Mutating a nanobody against an Aquimonas anti-anti-sigma factor

A glutamine sat midway along the helix at this site, its polar amide surrounded by leucines, a proline and glutamates, with the target's N-terminal strand running alongside. The target was the anti-anti-sigma regulatory factor (antagonist of anti-sigma factor) from Aquimonas, possibly one domain of it. Every structure and outcome here was computed, and none rests on a binding measurement.

Target sequence: MSTIQIPEDLGIEAAEPLLEQLRGLAKGKKPLKLDGSKVSRLHAASLQVLAALVLQRRGAGLETQIENPSDEFKAAARISGLGGLFGWSSP

Starting nanobody: QVQLQESGGGLVQAGGSLRLSCTVSGRTGRNYYMGWFRQAAGKGREFVAAMFWEIGMTYHTDSVKGRFTISKDSAKNTMYLQMNSLKPEDTAVYYCAHTDSAEDYDSPSNYDNWGQGTQVTVSS

Structure prediction before any mutation:
């Protein structure tokens, strides 16, 4: 399975469908890679869902990576203190 | 109750492009998967691409990544598969499929409803 493309618009209305979709993926044993390059709108609720996915999988020792974050994605993660979790911290 | 109709197949030279369409009727839910599968002569159905309809997350199998793009037009209840840089090995009957299940989007056994198929033939 190749990289999952995260869509451009993850506003507040996306948080519940995103959580539902990611519950199954959270338990999968295969490496999970998501591409964040198209994200232009990211509400805090949707960001928290993505953070929960990463935390849960890494806590279980499962490879999980969000790759190629857009500037908007990086900014939202930095403001929320999540840059380290996603591995995108920069000086 | 969910009905799917594919269109857009045809004959094209290697390197060419086609866009397939799949129109969905009879179902109005938000949280479902749509998928494209293909079946070459003498083979089983192979996963091509999928979309979680509401949020627009997409997946493509490795052999088509970078060449095929799944998309949608929600106003028309239509899913698309844009196929670029076509190769003879892409020759197959292409099917669209629908399921309410979000857990296993790349297996044909997990899709409940299927279209009739549209033939794509790529000549060398």
């Amino acid at each position: 399975m190749s990289t999952i493309q995260i869509p451009e618009d993850l506003g507040i209305e996306a948080a519940e469908p995103l959580l539902e979709q990611l519950r199954g993926l959270a338990k999968g044993k295969k490496p999970l890679k998501l591409d964040g390059s198209k994200v232009s709108r990211l509400h805090a609720a949707s960001l928290q869902v993505l953070a929960a996915l990463v935390l849960q999988r890494r806590g279980a020792g499962l490879e999980t990576q969000i790759e190629n974050p857009s500037d908007e994605f990086k900014a939202a993660a930095r403001i929320s203190g999540l840059g380290g979790l996603f591995g995108w911290s920069s000086p | 109750q969910v009905q799917l109709q594919e269109s857009g197949g045809g004959l094209v030279q290697a390197g060419g492009s086609l866009r397939l369409s799949c129109t969905v009727s009879g179902r109005t839910g938000r949280n479902y998967y749509m998928g494209w599968f293909r079946q070459a002569a003498g083979k089983g159905r192979e996963f091509v691409a999928a979309m979680f309809w509401e949020i627009g997350m997409t997946y493509h199998t490795d052999s088509v990544k970078g060449r095929f793009t799944i998309s949608k037009d929600s106003a028309k209840n239509t899913m698309y598969l844009q196929m670029n840089s076509l190769k003879p090995e892409d020759t197959a009957v292409y099917y669209c499929a629908h399921t309410d299940s979000a857990e296993d989007y790349d297996s044909p056994s997990n899709y409940d409803n299927w279209g009739q198929g549209t033939q794509v033939t790529v000549s060398s």

Residues were numbered sequentially along each chain, not by an antibody scheme. All mutations were in the nanobody, and each round was compared with the parent, the best design up to that point. At the start, the binder's CDR2 lay against the target's strand and helix, including that glutamine, Gln21, while CDR1 reached target Glu20 and CDR3 reached target Leu25.

Round 1 changed asparagine 31 to tyrosine, methionine 57 to isoleucine and aspartate 106 to tryptophan, and was predicted to destabilize the complex severely. Asn31 had hydrogen-bonded to target Glu20, Met57 had nestled among target Ile4, Pro7, Leu18 and Leu22, and Asp106 had grazed target Met1. The mutant could not be placed reliably. A shorter, branched isoleucine might have fitted that hydrophobic patch poorly, but the blame could not be assigned.

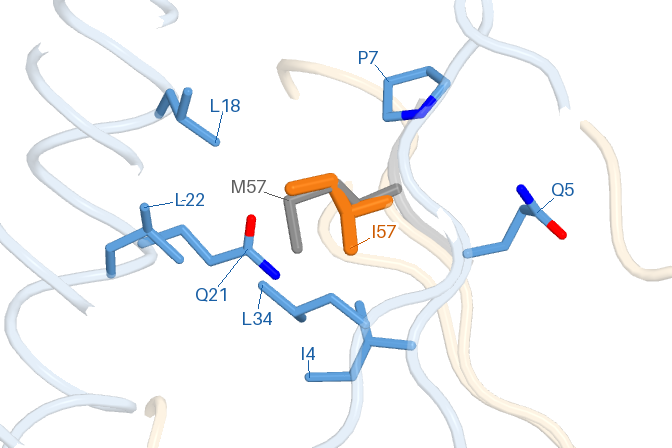
Methionine 57 to isoleucine near target Ile4, Pro7, Leu18 and Leu22, with the old side chain gray, the new one orange and target residues blue. In every panel, a dashed line is a polar contact in that particular model; some don't hold up in repeat predictions, and the text doesn't count them.

Round 2, threonine 58 to aspartate, left predicted stability about the same. Both residues hydrogen-bonded to target Gln5 backbone to backbone, which probably explained why the side chain mattered little.

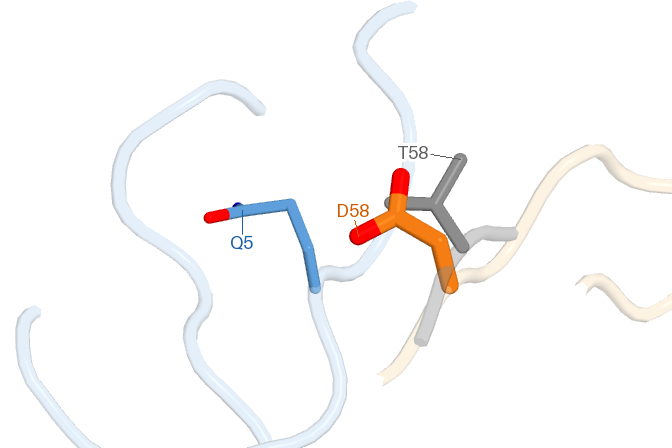
Threonine 58 to aspartate beside target Gln5.

In round 3, glycine 56 to alanine, tyrosine 59 to glutamate and alanine 102 to glycine made little predicted difference. Glu59 kept tyrosine's contact with target Ile4, reached Thr3 and hydrogen-bonded to Ser2 on the same strand. Binder positions 56 and 102 stayed at the fringe. The extra contacts brought no net benefit, and the parent was kept.

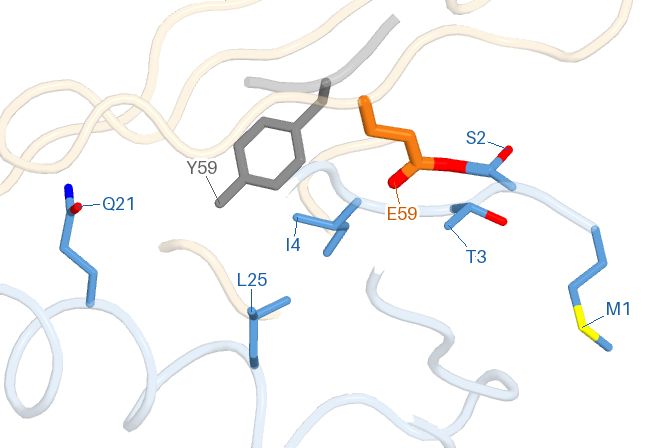
Tyrosine 59 to glutamate by target Ser2, Thr3 and Ile4.

Round 4 paired phenylalanine 52 to asparagine with glycine 56 to serine, and the complex was predicted to be less stable. The Phe52 ring had rested against target Gln21, whereas Gly56 had only skimmed target Gln5 and Pro7. Losing the ring was a plausible cause, though no dependable binding mode emerged to show it.

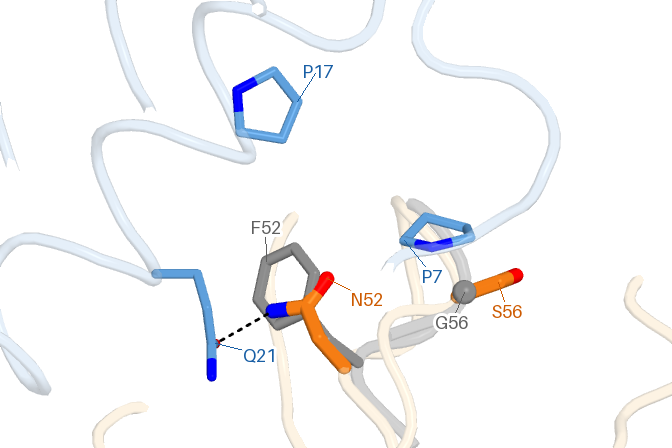
Phenylalanine 52 to asparagine and glycine 56 to serine, with target Pro7, Pro17 and Gln21.

Tyrosine 33 to asparagine, isoleucine 55 to valine and methionine 57 to valine, in round 5, were predicted to destabilize the complex. Tyr33 had been marginal, but Ile55 had covered target Pro17 and Leu18, next to the patch held by Met57. Shortening both hydrophobic side chains may have left that surface underfilled, although the mutant's position was too uncertain to tell.

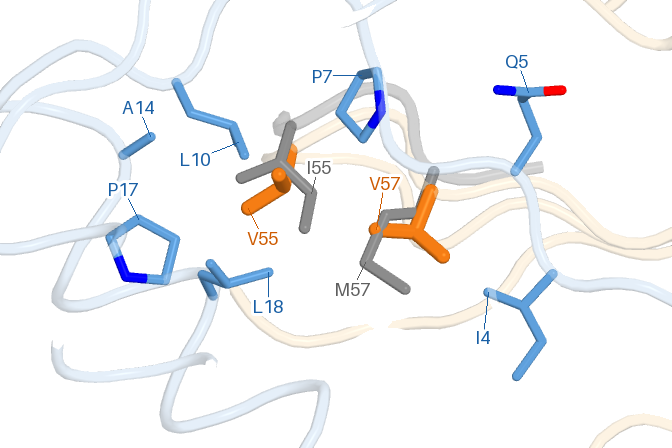
Isoleucine 55 to valine and methionine 57 to valine, facing target Ile4, Pro7, Pro17 and Leu18.

Round 6 combined tyrosine 33 to lysine, threonine 58 to arginine and tyrosine 59 to asparagine, and predicted stability fell. In the parent these residues had met target Gln21 (lightly), Gln5 and Ile4, respectively. With no trustworthy model of the mutant, the effect of the new positive charges could not be separated from the loss of the rings.

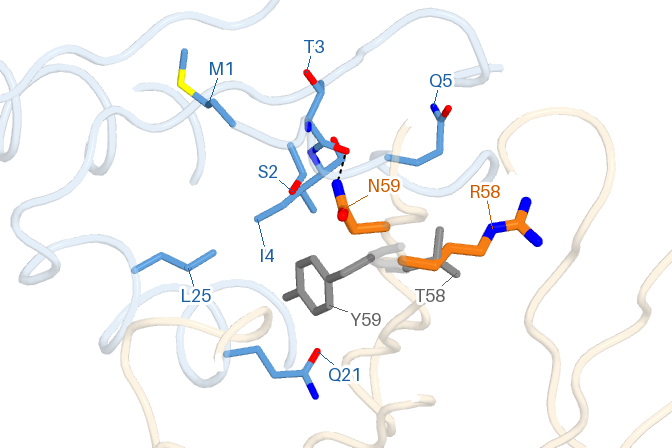
Tyrosine 59 to asparagine and threonine 58 to arginine along target Thr3, Ile4 and Gln5.

For round 7, phenylalanine 52 to tyrosine, tyrosine 105 to histidine and aspartate 106 to isoleucine were predicted to be roughly neutral. Tyr52 kept the ring against target Gln21 and also reached Leu25. Binder His105 left that leucine for target Ile4, and Ile106 made no lasting contact. Coverage seemed to have been redistributed, and the parent stayed.

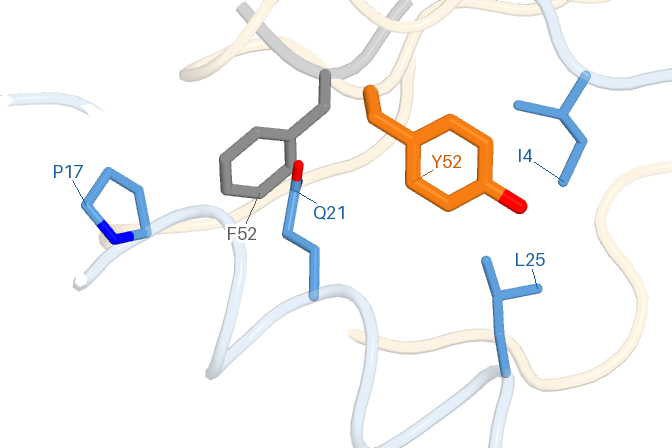
Phenylalanine 52 to tyrosine near target Gln21 and Leu25.

Round 8 changed tyrosine 33 to glutamate, with no appreciable predicted effect. The tyrosine had only brushed target Gln21 and the glutamate made no persistent contact, so there was apparently little to lose. The starting design remained the parent.

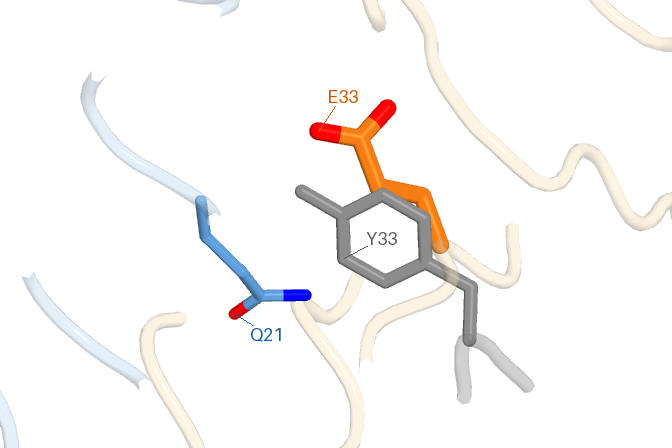
Tyrosine 33 to glutamate near target Gln21.

Round 9 introduced asparagine 31 to phenylalanine and aspartate 112 to proline, which were predicted to stabilize the complex. Phe31 gave up the hydrogen bond to target Glu20 and spread across Pro17, Glu20 and Gln21, whose ring and methylene groups offered a nonpolar surface. The backbones of binder Glu54 and Ile55 gained hydrogen bonds to target Gln21, and Ile55 reached target Leu10. Position 112 stayed off the target, though an indirect effect of proline remained possible. Both mutations entered the parent.

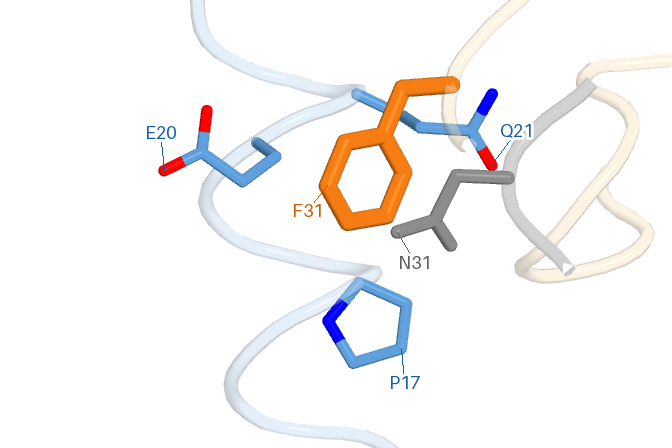
Asparagine 31 to phenylalanine over target Pro17, Glu20 and Gln21.

In round 10, phenylalanine 52 to asparagine alone was predicted to destabilize the complex sharply. Phe52 had by then bridged target Gln21 and Leu25, and without it no reliable arrangement was found. In these surroundings, a small amide apparently could not replace the ring.

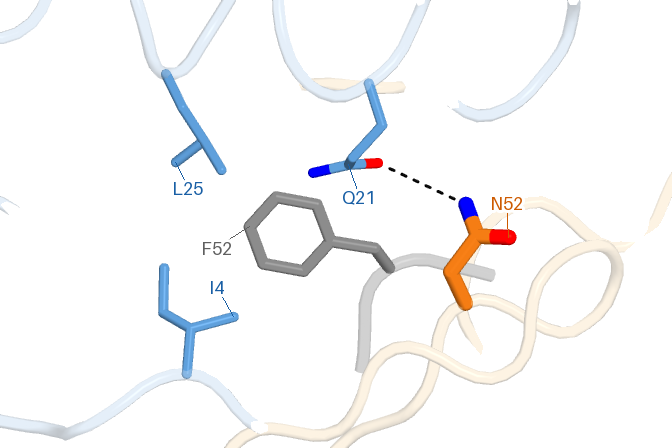
Phenylalanine 52 to asparagine, with target Ile4, Gln21 and Leu25.

Glutamate 103 to tryptophan, in round 11, hardly altered predicted stability. The glutamate had lightly touched target Gly24 and Lys27, and the indole leaned on Lys27. Covering a flexible lysine at the edge of the site may have been worth little, and the mutation was dropped.

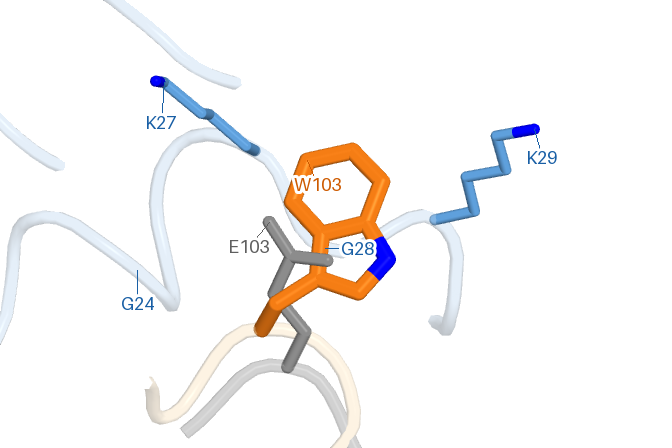
Glutamate 103 to tryptophan beside target Gly24 and Lys27.

Round 12, phenylalanine 31 to histidine, gave a complex predicted to be less stable. The smaller, more polar ring still met target Pro17 and Glu20 but no longer Gln21. The backbones of binder Tyr32 and Glu54 lost their hydrogen bonds to that glutamine, and binder Ile55 left target Leu10. This suggested that phenylalanine had helped seat the neighbouring loops in this parent.

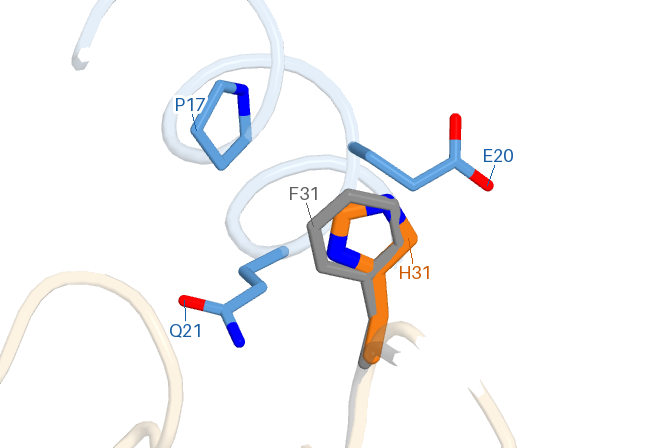
Phenylalanine 31 to histidine over target Pro17, Glu20 and Gln21.

Round 13 brought together tyrosine 33 to leucine, phenylalanine 52 to asparagine and glycine 56 to serine, and was predicted to stabilize the complex greatly. Tyr33 had lain against target Gln21 and hydrogen-bonded to its backbone, whereas Leu33 only grazed it. Binder Asn52 and Tyr59 now hydrogen-bonded to that glutamine, Tyr59 reached target Leu25, and binder His60 paired its backbone with that of target Thr3. Ser56 stayed peripheral, and CDR1 lost its contacts with target Glu16 and Pro17.

Since Asn52 alone had been unfavourable on the same parent, its value depended on its companions. Removing the bulky Tyr33 may have let the loops resettle around the glutamine, but Leu33 and Ser56 were not separated on this parent. All three were carried forward.

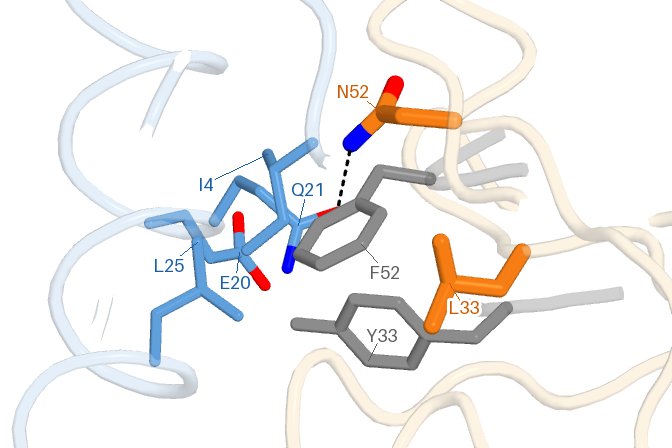
Phenylalanine 52 to asparagine and tyrosine 33 to leucine around target Glu20, Gln21 and Leu25.

In round 14, alanine 102 to leucine was predicted to stabilize the complex. Leu102 kept alanine's backbone hydrogen bond and side-chain contact with target Gln21 while extending over Glu20, probably burying more of the helix. Binder Arg30 regained a salt bridge with target Glu16, and binder Phe31 returned to target Pro17. This design became the parent.

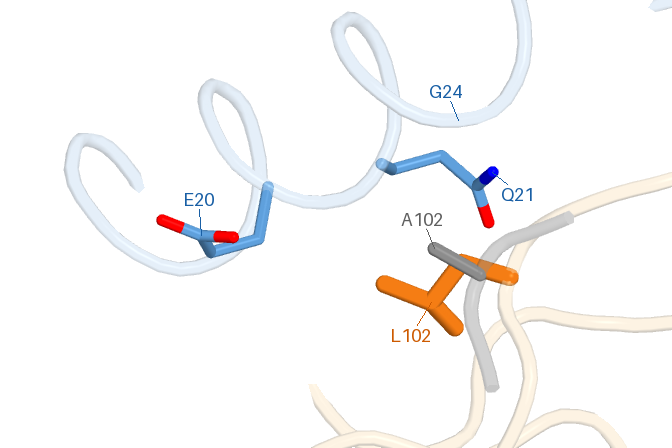
Alanine 102 to leucine against target Glu20, Gln21 and Gly24.

Asparagine 52 to leucine, in round 15, carried a large predicted loss of stability. Leu52 touched target Pro17 and Gln21 but could not hydrogen-bond to the glutamine. Binder Glu54, Met57 and Tyr59 lost target Pro17, Leu34 and Leu25, respectively, although the latter two found other contacts. A branched nonpolar group seemed ill suited to the rearranged surroundings of the amide.

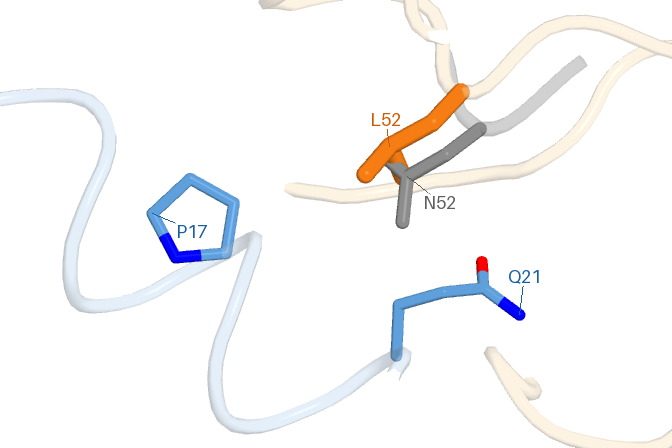
Asparagine 52 to leucine by target Pro17 and Gln21.

Round 16 changed arginine 30 to glycine, phenylalanine 31 to glutamate and leucine 33 to isoleucine, and predicted stability held about level. The salt bridge to target Glu16 disappeared, Glu31 kept target Pro17 but not Glu20, and Ile33 remained marginal. The Arg30 and Phe31 contacts thus looked dispensable in this combination. The parent was retained.

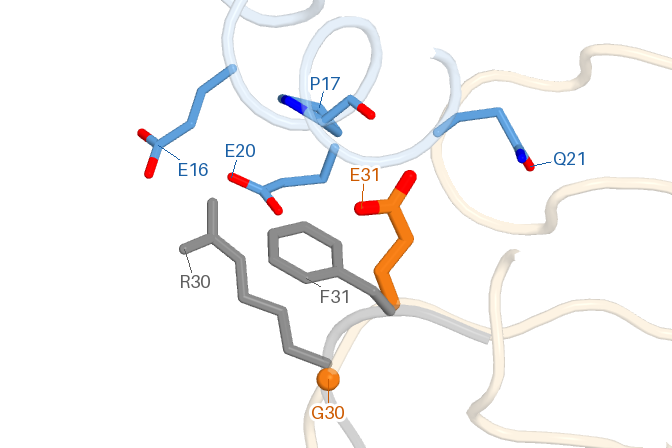
Phenylalanine 31 to glutamate and arginine 30 to glycine, near target Glu16, Pro17 and Glu20.

Round 17, tyrosine 59 to isoleucine, was predicted neither to stabilize nor to destabilize the complex much. Ile59 kept target Ile4 but lost Leu25 and the hydrogen bond to Gln21. A new salt bridge between binder Asp62 and target Lys33 may have compensated. Tyrosine was kept.

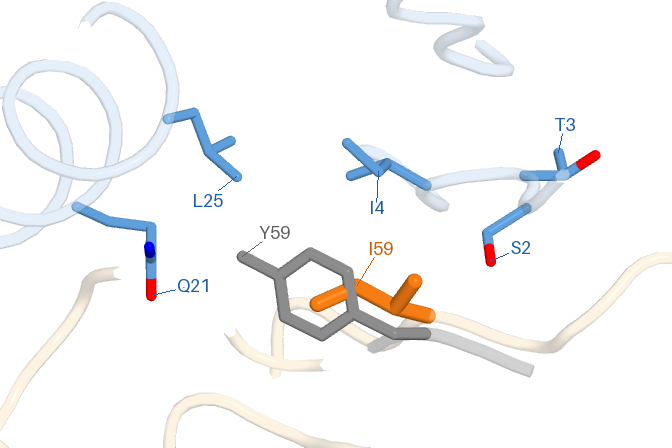
Tyrosine 59 to isoleucine among target Ile4, Gln21 and Leu25.

With asparagine 52 to glutamine in round 18, predicted stability was essentially unchanged. The longer amide lay against target Gln21 without the hydrogen bond, so loss of that bond alone was unlikely to explain the leucine result. Polarity or shape may have mattered more. Asparagine stayed.

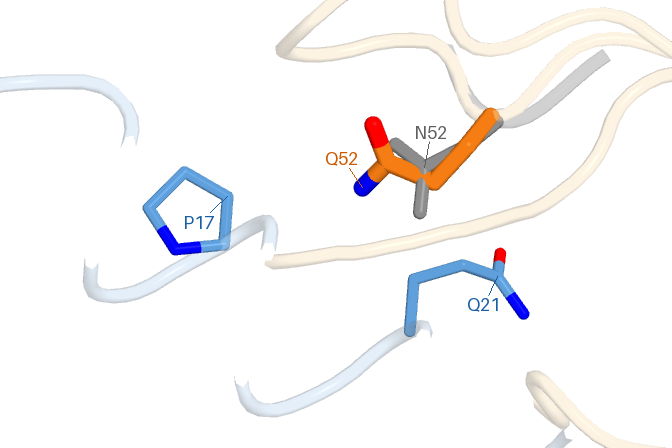
Asparagine 52 to glutamine by target Pro17 and Gln21.

Round 19 changed isoleucine 55 to arginine, threonine 58 to serine and tyrosine 59 to phenylalanine, and was predicted to destabilize the complex strongly. Ile55 had covered target Ala14, Pro17 and Leu18, Thr58 had paired with the backbone of target Gln5, and Tyr59 had hydrogen-bonded to target Gln21. The mutant had no well-defined placement. Because positions 58 and 59 had each tolerated a substitution, a charge on the nonpolar patch was the likeliest cause, though it was not isolated.

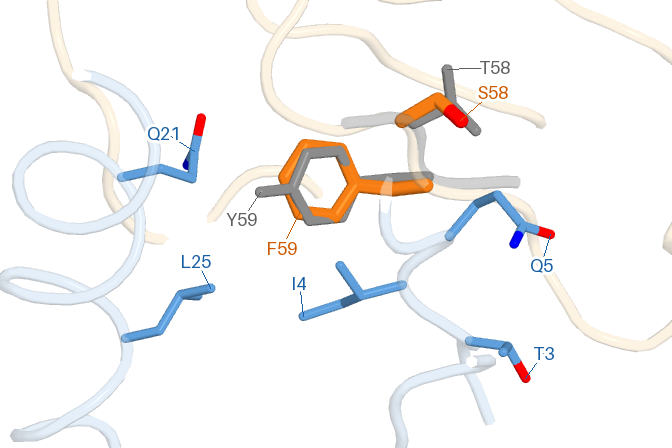
Tyrosine 59 to phenylalanine and threonine 58 to serine, near target Ile4, Gln5, Gln21 and Leu25.

The best design overall was that of round 14, which carried the new Phe31, Leu33, Asn52, Ser56, Leu102 and Pro112. Its interface was modelled with confidence, and its complex was predicted to be far more stable than the starting one.

Final nanobody: QVQLQESGGGLVQAGGSLRLSCTVSGRTGRFYLMGWFRQAAGKGREFVAAMNWEISMTYHTDSVKGRFTISKDSAKNTMYLQMNSLKPEDTAVYYCAHTDSLEDYDSPSNYPNWGQGTQVTVSS

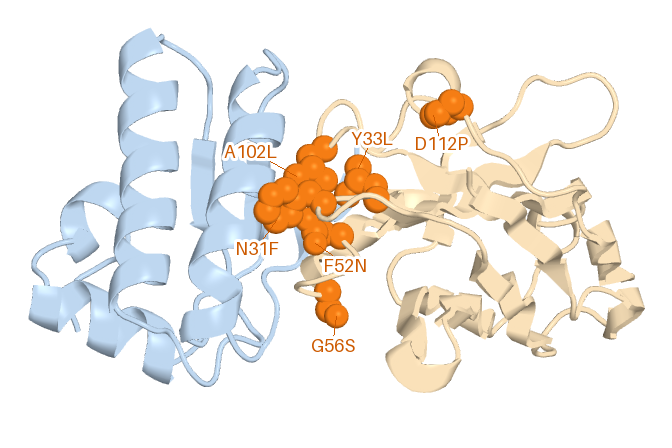
The whole final complex, with the target pale blue, the binder pale orange and side chains that differ from the start as orange spheres.

The predictions favoured a binder built around target Gln21, with an amide at position 52, when accompanied by Leu33 and Ser56, and a leucine at 102 covering target Glu20 and Gln21. Phenylalanine at 31 was preferred to histidine on the helix face, though it later proved replaceable in combination. Hydrophobic Ile55 and Met57 covered the target's Ala14, Pro17, Leu18, Pro7 and Leu22, and every design that altered either fared worse, always with other mutations present.

Along the target's N-terminal strand, the final model used backbone hydrogen bonds from binder positions 58, 60 and 62, with tyrosine or isoleucine at 59 serving against target Ile4. Extra bulk at 103 offered no predicted gain. The predictions argued against leucine at 52, against asparagine there without its companion mutations, and, more tentatively, against shortening 55 and 57 or placing a charge at 55.